Side-chain preferences of a nanobody against a HicB family antitoxin

An aspartate, set on a β-strand between an alanine and a valine, places a negative charge in an otherwise largely nonpolar stretch of the site studied here. The target was a type II toxin-antitoxin system HicB family antitoxin from Labrys, possibly a single domain of it, and the binder was a nanobody. All structures were computed, and every change in binding reflects a model's assessment of the interface rather than a measurement.

Target sequence: MTHYVALIAGQNGAYDVVFPDCPGCVAHGRTIDEAHRRASAELSRWLRDQDASHIIRPVARSQATLLANLDFADAVADGALMMSVGAGAMQDPAAHQPSMR

Starting nanobody: QVQLQESGGGLVQPGGSLRLSCAASGFIDSIAAMRWYRQAPGEEREFVAFIYSYSDSTNYADSVKGRFTISRDNGKNTLYLQMNSLKPEDTAVYFCVAIDDFGKESWGQGTQVTVSS

Co-folded model of the target and the binder:
């Protein structure tokens, strides 16, 4: 299972997720739990698109590495949550794939 | 820092149409995504529509699918929401929201849409 650090930002009812190492991989939700689940699904889709285009997956930076960057540290100081997000649980045993066709 | 300005709200009869605009300015090169939210009086904010920055793929709330269209003018950094077949339950303040590559959110002040006979 591949994990990338995500930033979850927002207020009650409106949360956005970005992945610093996965440009264009974004998600949204009405709660942090919903945003996290949708981010995991979107990350899985994003990585499949990278693989299908024969693009090497980006290196996943750690939380500590990202927080050494003042822009990310500033976002967290303003209330963003930083958390590790997996690209769907156990990709190899999926009986069905979310967002298939 | 990103600044957002919505426009295009107003009063319209049921079945009518409106087009909302959201102009982004400031440090816009780092915008990762933009979207529309709405909030009716006494209710929580509700997701309306989302557009991905890199693919222009879209996503809509079930309540607006087939009636609303989100689009973006990349050259002008303007987000649009075309709202057709408006219903009284679409009455709300509509907010444009941007998130940057660093996880920082910016919200507009909102534009009022009122659908009433």
């Amino acid at each position: 299972m591949t994990h990338y650090v995500a930033l979850i930002a927002g207020q009650n009812g409106a949360y956005d997720v970005v992945f610093p190492d996965c440009p264009g991989c974004v998600a949204h939700g009405r709660t942090i739990d919903e945003a996290h689940r949708r981010a995991s699904a979107e990350l899985s889709r994003w990585l499949r698109d990278q693989d299908a285009s024969h693009i090497i997956r980006p290196v996943a930076r750690s939380q500590a590495t990202l927080l050494a960057n003042l822009d990310f540290a500033d976002a967290v100081a303003d209330g963003a949550l930083m958390m590790s997000v997996g690209a769907g649980a156990m990709q190899d045993p999926a009986a069905h794939q979310p967002s298939m066709r | 820092q990103v600044q957002l300005q919505e426009s295009g709200g107003g009063l319209v009869q049921p079945g009518g149409s409106l087009r909302l605009s959201c102009a982004a300015s400031g440090f816009i090169d780092s915008i990762a995504a933009m979207r529309w939210y709405r909030q009716a009086p006494g209710e929580e904010r509700e997701f309306v529509a989302f557009i991905y920055s890199y693919s222009d793929s879209t996503n809509y709330a079930d309540s607006v699918k087939g009636r609303f269209t989100i689009s973006r003018d990349n050259g002008k950094n303007t987000l649009y929401l075309q709202m057709n077949s408006l219903k009284p339950e679409d009455t709300a303040v509509y907010f444009c929201v941007a998130i940057d590559d660093f996880g920082k959110e910016s919200w507009g002040q909102g534009t009022q849409v009122t659908v009433s006979s």

Both chains were numbered sequentially, without an antibody numbering scheme. The aspartate, target D16, initially formed a salt bridge with binder R35 in CDR1. Binder A33, F50 and Y52 gathered around target V26, while in CDR3, I99 lay against target D16 and V18, and F102 against the helical residues D71 and F72. Each mutant was made from, and compared with, the best design so far, called the working design.

The mutant D100N+F102W, in CDR3, was predicted to bind much more tightly and became the working design. Binder D100 had only grazed target V18, whereas N100 hydrogen-bonded to target D71. W102 kept the phenylalanine's contacts and reached further, to target P20, L66 and N69. Binder D101 also settled against target P23, and framework D62 formed a salt bridge with target R30. A neutral amide beside a carboxylate and a broader ring on a mostly nonpolar patch both plausibly helped, but their effects were not separated.

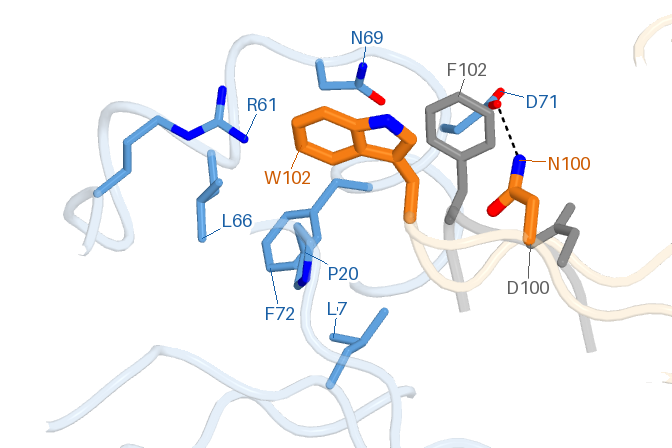
D100N and F102W near target P20, L66, N69, D71 and F72, with old side chains in gray, new ones in orange and target residues in blue. Here and below, any dashes link polar atoms that lie close in one sampled model; a bond that most other predictions lack is treated as absent in the text.

With A32T+R35K+I99L, predicted binding was stronger, and all three changes were kept. In CDR1, T32 packed on target V26, which alanine had scarcely reached, and K35 preserved the salt bridge to target D16. L99 covered both target D16 and V18, where isoleucine had by then rested only on V18. Framework Y37 lost contact with target A14. Closer packing on the strands may explain the gain, though no one change could be credited.

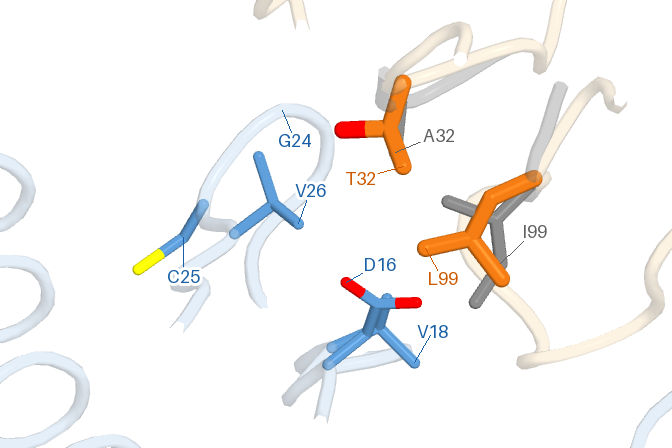
A32T and I99L beside target D16, V18 and V26.

K35Y+W102H was predicted to bind far worse, and the model could not place it confidently on the target. The changes removed the positive charge paired with target D16 and put a smaller, more polar ring where tryptophan had covered the patch around target F72. Either could have been responsible.

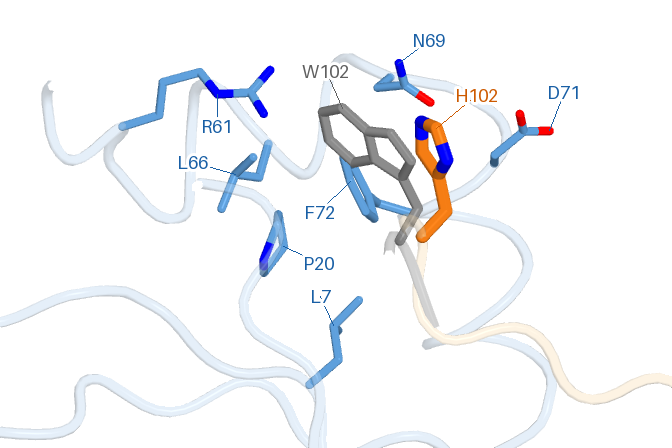
W102H with target P20, L66, N69, D71 and F72.

Predicted binding was also much weaker for N59F+L99I+D101T. In CDR2, F59 packed on target H28, which asparagine had only brushed, and binder F50 and Y54 picked up target D16 and W46, respectively. However, I99 lost target V18, and T101 stayed on target P23 without the aspartate's hydrogen bond to the backbone of target G24. These CDR3 losses may have outweighed the added aromatic contacts.

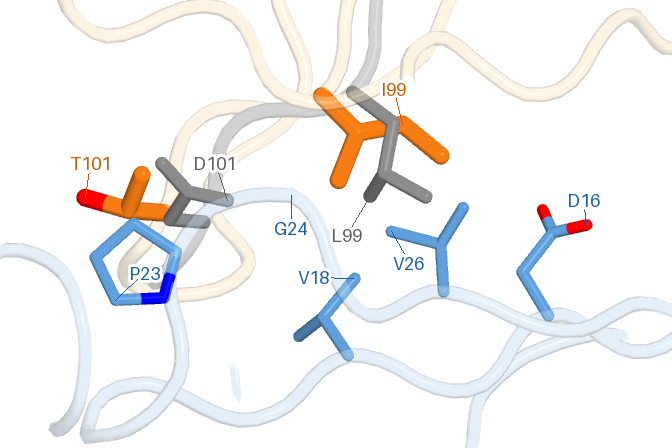
L99I and D101T near target D16, V18, P23 and G24.

The single change T32S was predicted to bind more weakly. Serine only skimmed target G24 and V26, and neighboring binder A33 lost its contact with V26 too. Since serine keeps threonine's hydroxyl but lacks its methyl group, nonpolar contact with the valine was probably what mattered.

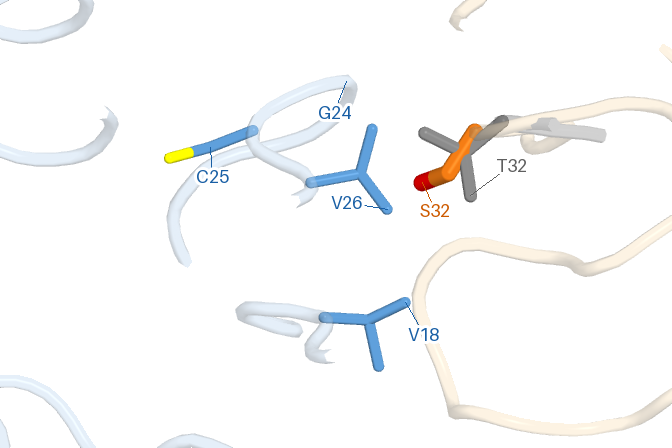
T32S beside target G24 and V26.

K35R+G103S was predicted to bind much worse and gave no reliable complex. Arginine had paired with target D16 in the starting design, which cast some suspicion on the serine. Binder G103 lay just within reach of target L7, V18 and A75, where a side chain might have crowded the interface or altered the CDR3 turn, but neither change was tested alone.

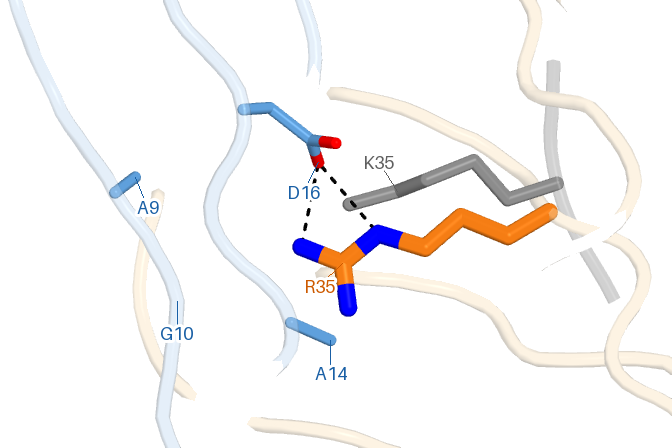
K35R near target A14 and D16.

For T32L+S57W+N59Q, predicted binding was far weaker, again without a dependable binding mode. Leucine may have been too large for threonine's place against target V26. In CDR2, however, S57 had made no steady contact and N59 had only brushed target H28 and R38, and enlarging either could also have interfered.

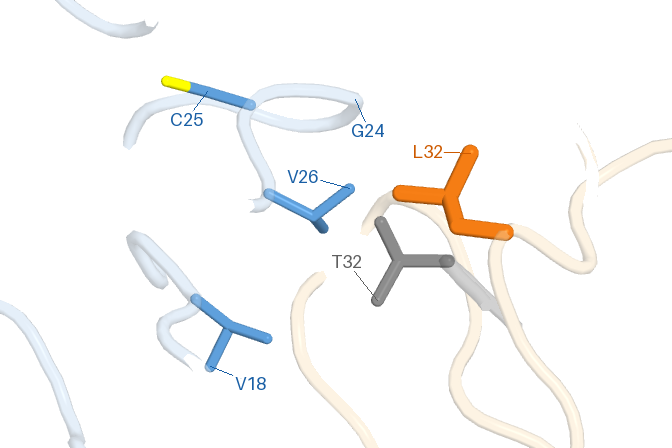
T32L with target V18, G24 and V26.

Y52A, in CDR2, was predicted to bind much more tightly and was carried forward. The tyrosine had packed on target V26, although its initial hydrogen bond to target E42 was already gone, and alanine made only slight contact with the valine. The contacts did not explain the gain. Possibly the ring had kept its neighbors from seating well.

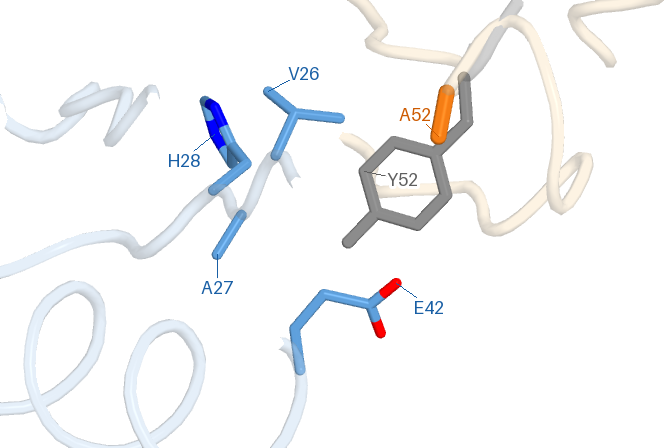
Y52A near target V26, H28 and E42.

Y54H left predicted binding about the same, and tyrosine was retained. Histidine merely grazed target G24, on which tyrosine had packed, suggesting that this CDR2 contact contributed little.

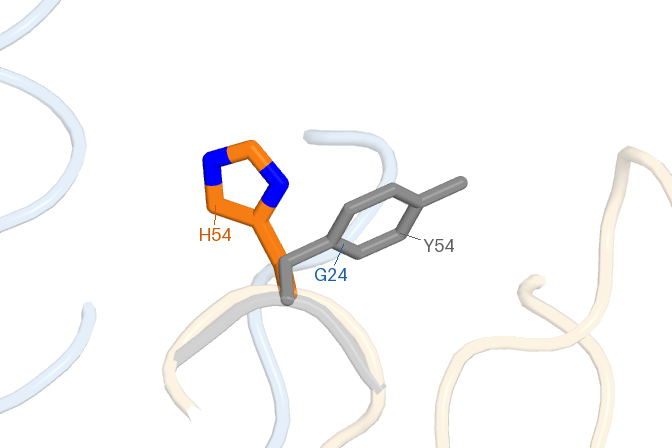
Y54H beside target G24.

The A33V mutant was predicted to bind worse. Valine still packed on target V26, but binder F50 exchanged its contact with V26 for one with target D16, and binder K104 gained a salt bridge with target D74. The branched side chain seemed to displace F50 from their shared partner.

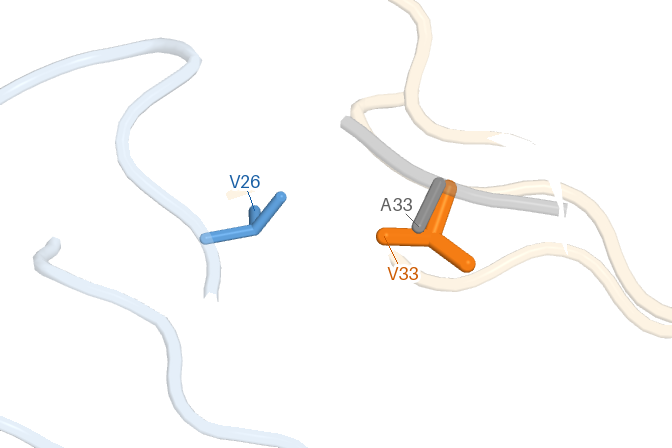
A33V against target V26.

T32S+F50L+W102P was predicted to bind far more weakly. S32 loosened the contact with target V26, and L50 lost V26 and barely reached target D16 and H28. P102 kept only target D71 and F72, while binder N100 and D101 lost their hydrogen bonds and D101 left target P23. New hydrogen bonds from binder S55 to target E42 and from S57 to target R45 evidently did not offset the losses, whose individual weights were unknown.

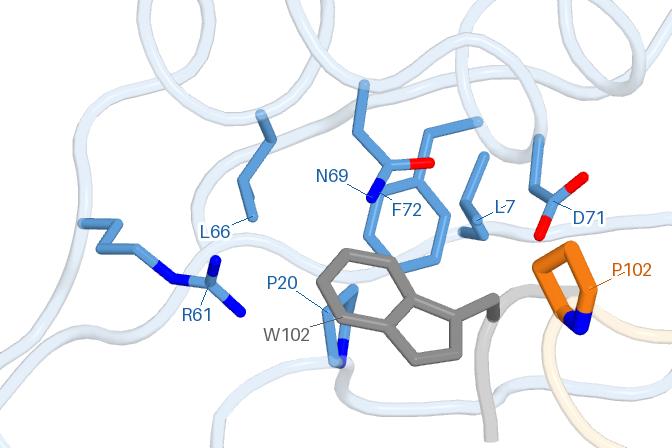
W102P with target P20, L66, N69, D71 and F72.

Predicted binding was essentially unchanged by T32A+M34Y+S53R, which was not adopted. A32 now packed on target V26, as threonine had, consistent with a need for a small nonpolar group. Binder positions 34 and 53 made no steady target contact before or after. Binder N59 gained a hydrogen bond to target H28, while E44 lost one to target N12 and Y54 left target G24.

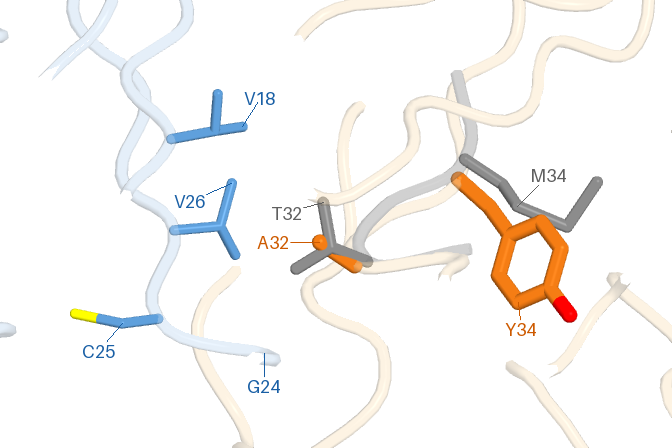
T32A and M34Y, with target V18, G24 and V26.

F50Y+Y54W+D101Y was predicted to bind much worse, and no convincing complex emerged. It added a hydroxyl to the ring lying on target V26 and H28, enlarged the residue at target G24, and removed the carboxylate that had bonded to the G24 backbone. That last loss echoed the mutant containing D101T, but the cause was not isolated.

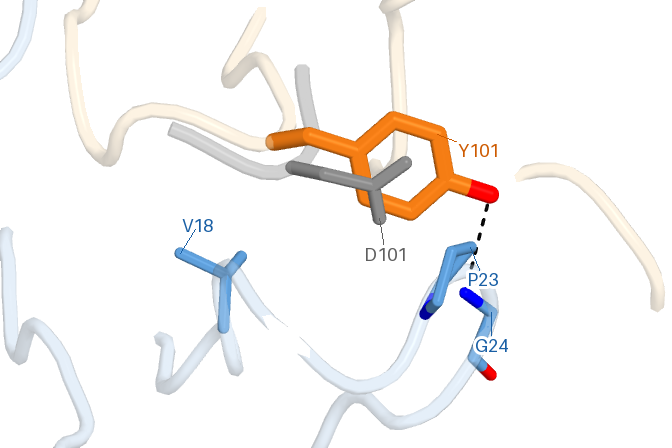
D101Y near target V18, P23 and G24.

T32A+S53W was predicted to bind about as well as the working design, which was kept. Alanine again packed on target V26, W53 found no steady partner, and binder Y54 lost target G24 at no apparent cost. Position 53 probably tolerated bulk because it lay outside the interface.

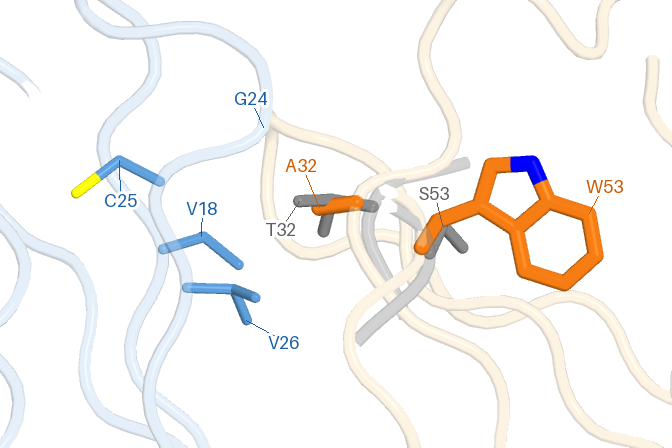
T32A and S53W, with target V18, G24 and V26.

With T32S+A33L+A52M, predicted binding was weaker. M52 packed on target V26, but S32 and L33 barely reached it and binder F50 lost it. Binder K35 no longer packed on target D16, and D101 lost its bond to the target G24 backbone. New contacts, binder Y54 with target P23 and K104 with target D74, did not compensate. Crowding around V26 was plausible, although T32S alone had already been unfavorable.

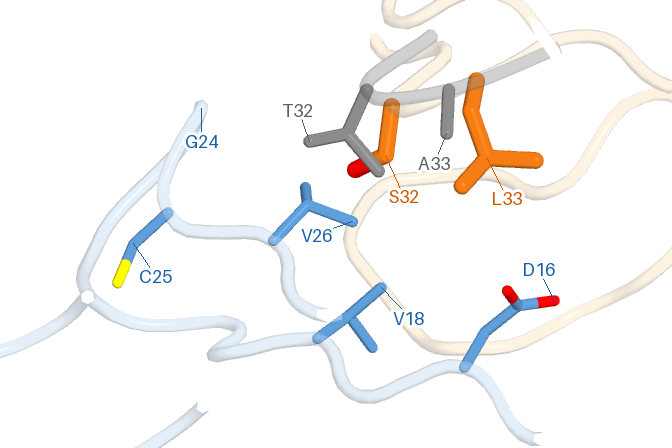
T32S and A33L near target D16, V18 and V26.

Y54L made no appreciable difference to predicted binding and was set aside. Leucine packed on target G24 as tyrosine had, so an aromatic ring appeared unnecessary there.

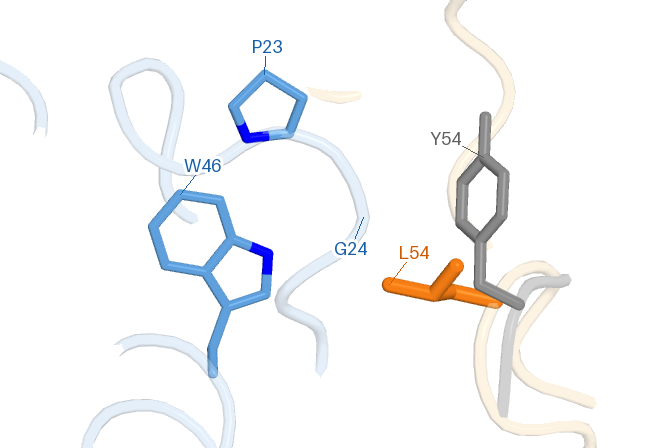
Y54L near target P23, G24 and W46.

N59T was likewise predicted to bind about equally well and was not kept. Both asparagine and threonine packed on target H28, suggesting that either small polar residue served.

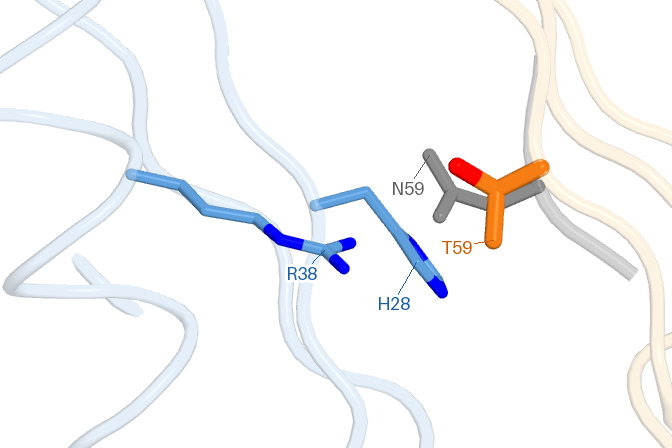
N59T beside target H28 and R38.

The best design overall carried A32T+R35K+Y52A+I99L+D100N+F102W. It had a confidently modelled interface and was predicted to bind far more tightly than the starting nanobody.

Final nanobody: QVQLQESGGGLVQPGGSLRLSCAASGFIDSITAMKWYRQAPGEEREFVAFIASYSDSTNYADSVKGRFTISRDNGKNTLYLQMNSLKPEDTAVYFCVALNDWGKESWGQGTQVTVSS

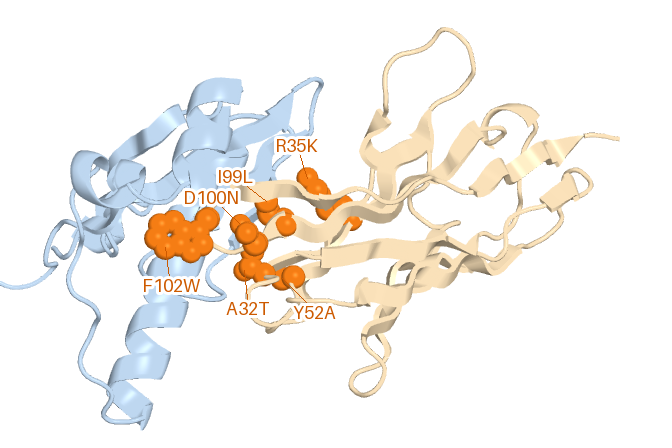
The final complex, with the target in pale blue, the binder in pale orange and side chains that differ from the start as orange spheres.

The predictions favored a binder that paired K35 with target D16, laid L99 over D16 and V18, and spread W102 across target P20, L66, N69, D71 and F72. Beside the tryptophan, they favored neutral N100 bonded to target D71, D101 bonded to the target G24 backbone, and glycine at 103, although these CDR3 preferences and that for K35 rested on combined changes. Around target V26, they favored F50, which also covered target H28, with small neighbors: threonine or alanine at 32, and alanine at 33 and 52. Binder positions 34, 53, 54 and 59 accepted some variation. The changes to avoid, on this computed evidence, were serine at 32, added bulk at 33 or 52, and combinations that removed the positive charge at 35 or the aspartate at 101, or shrank the ring at 102.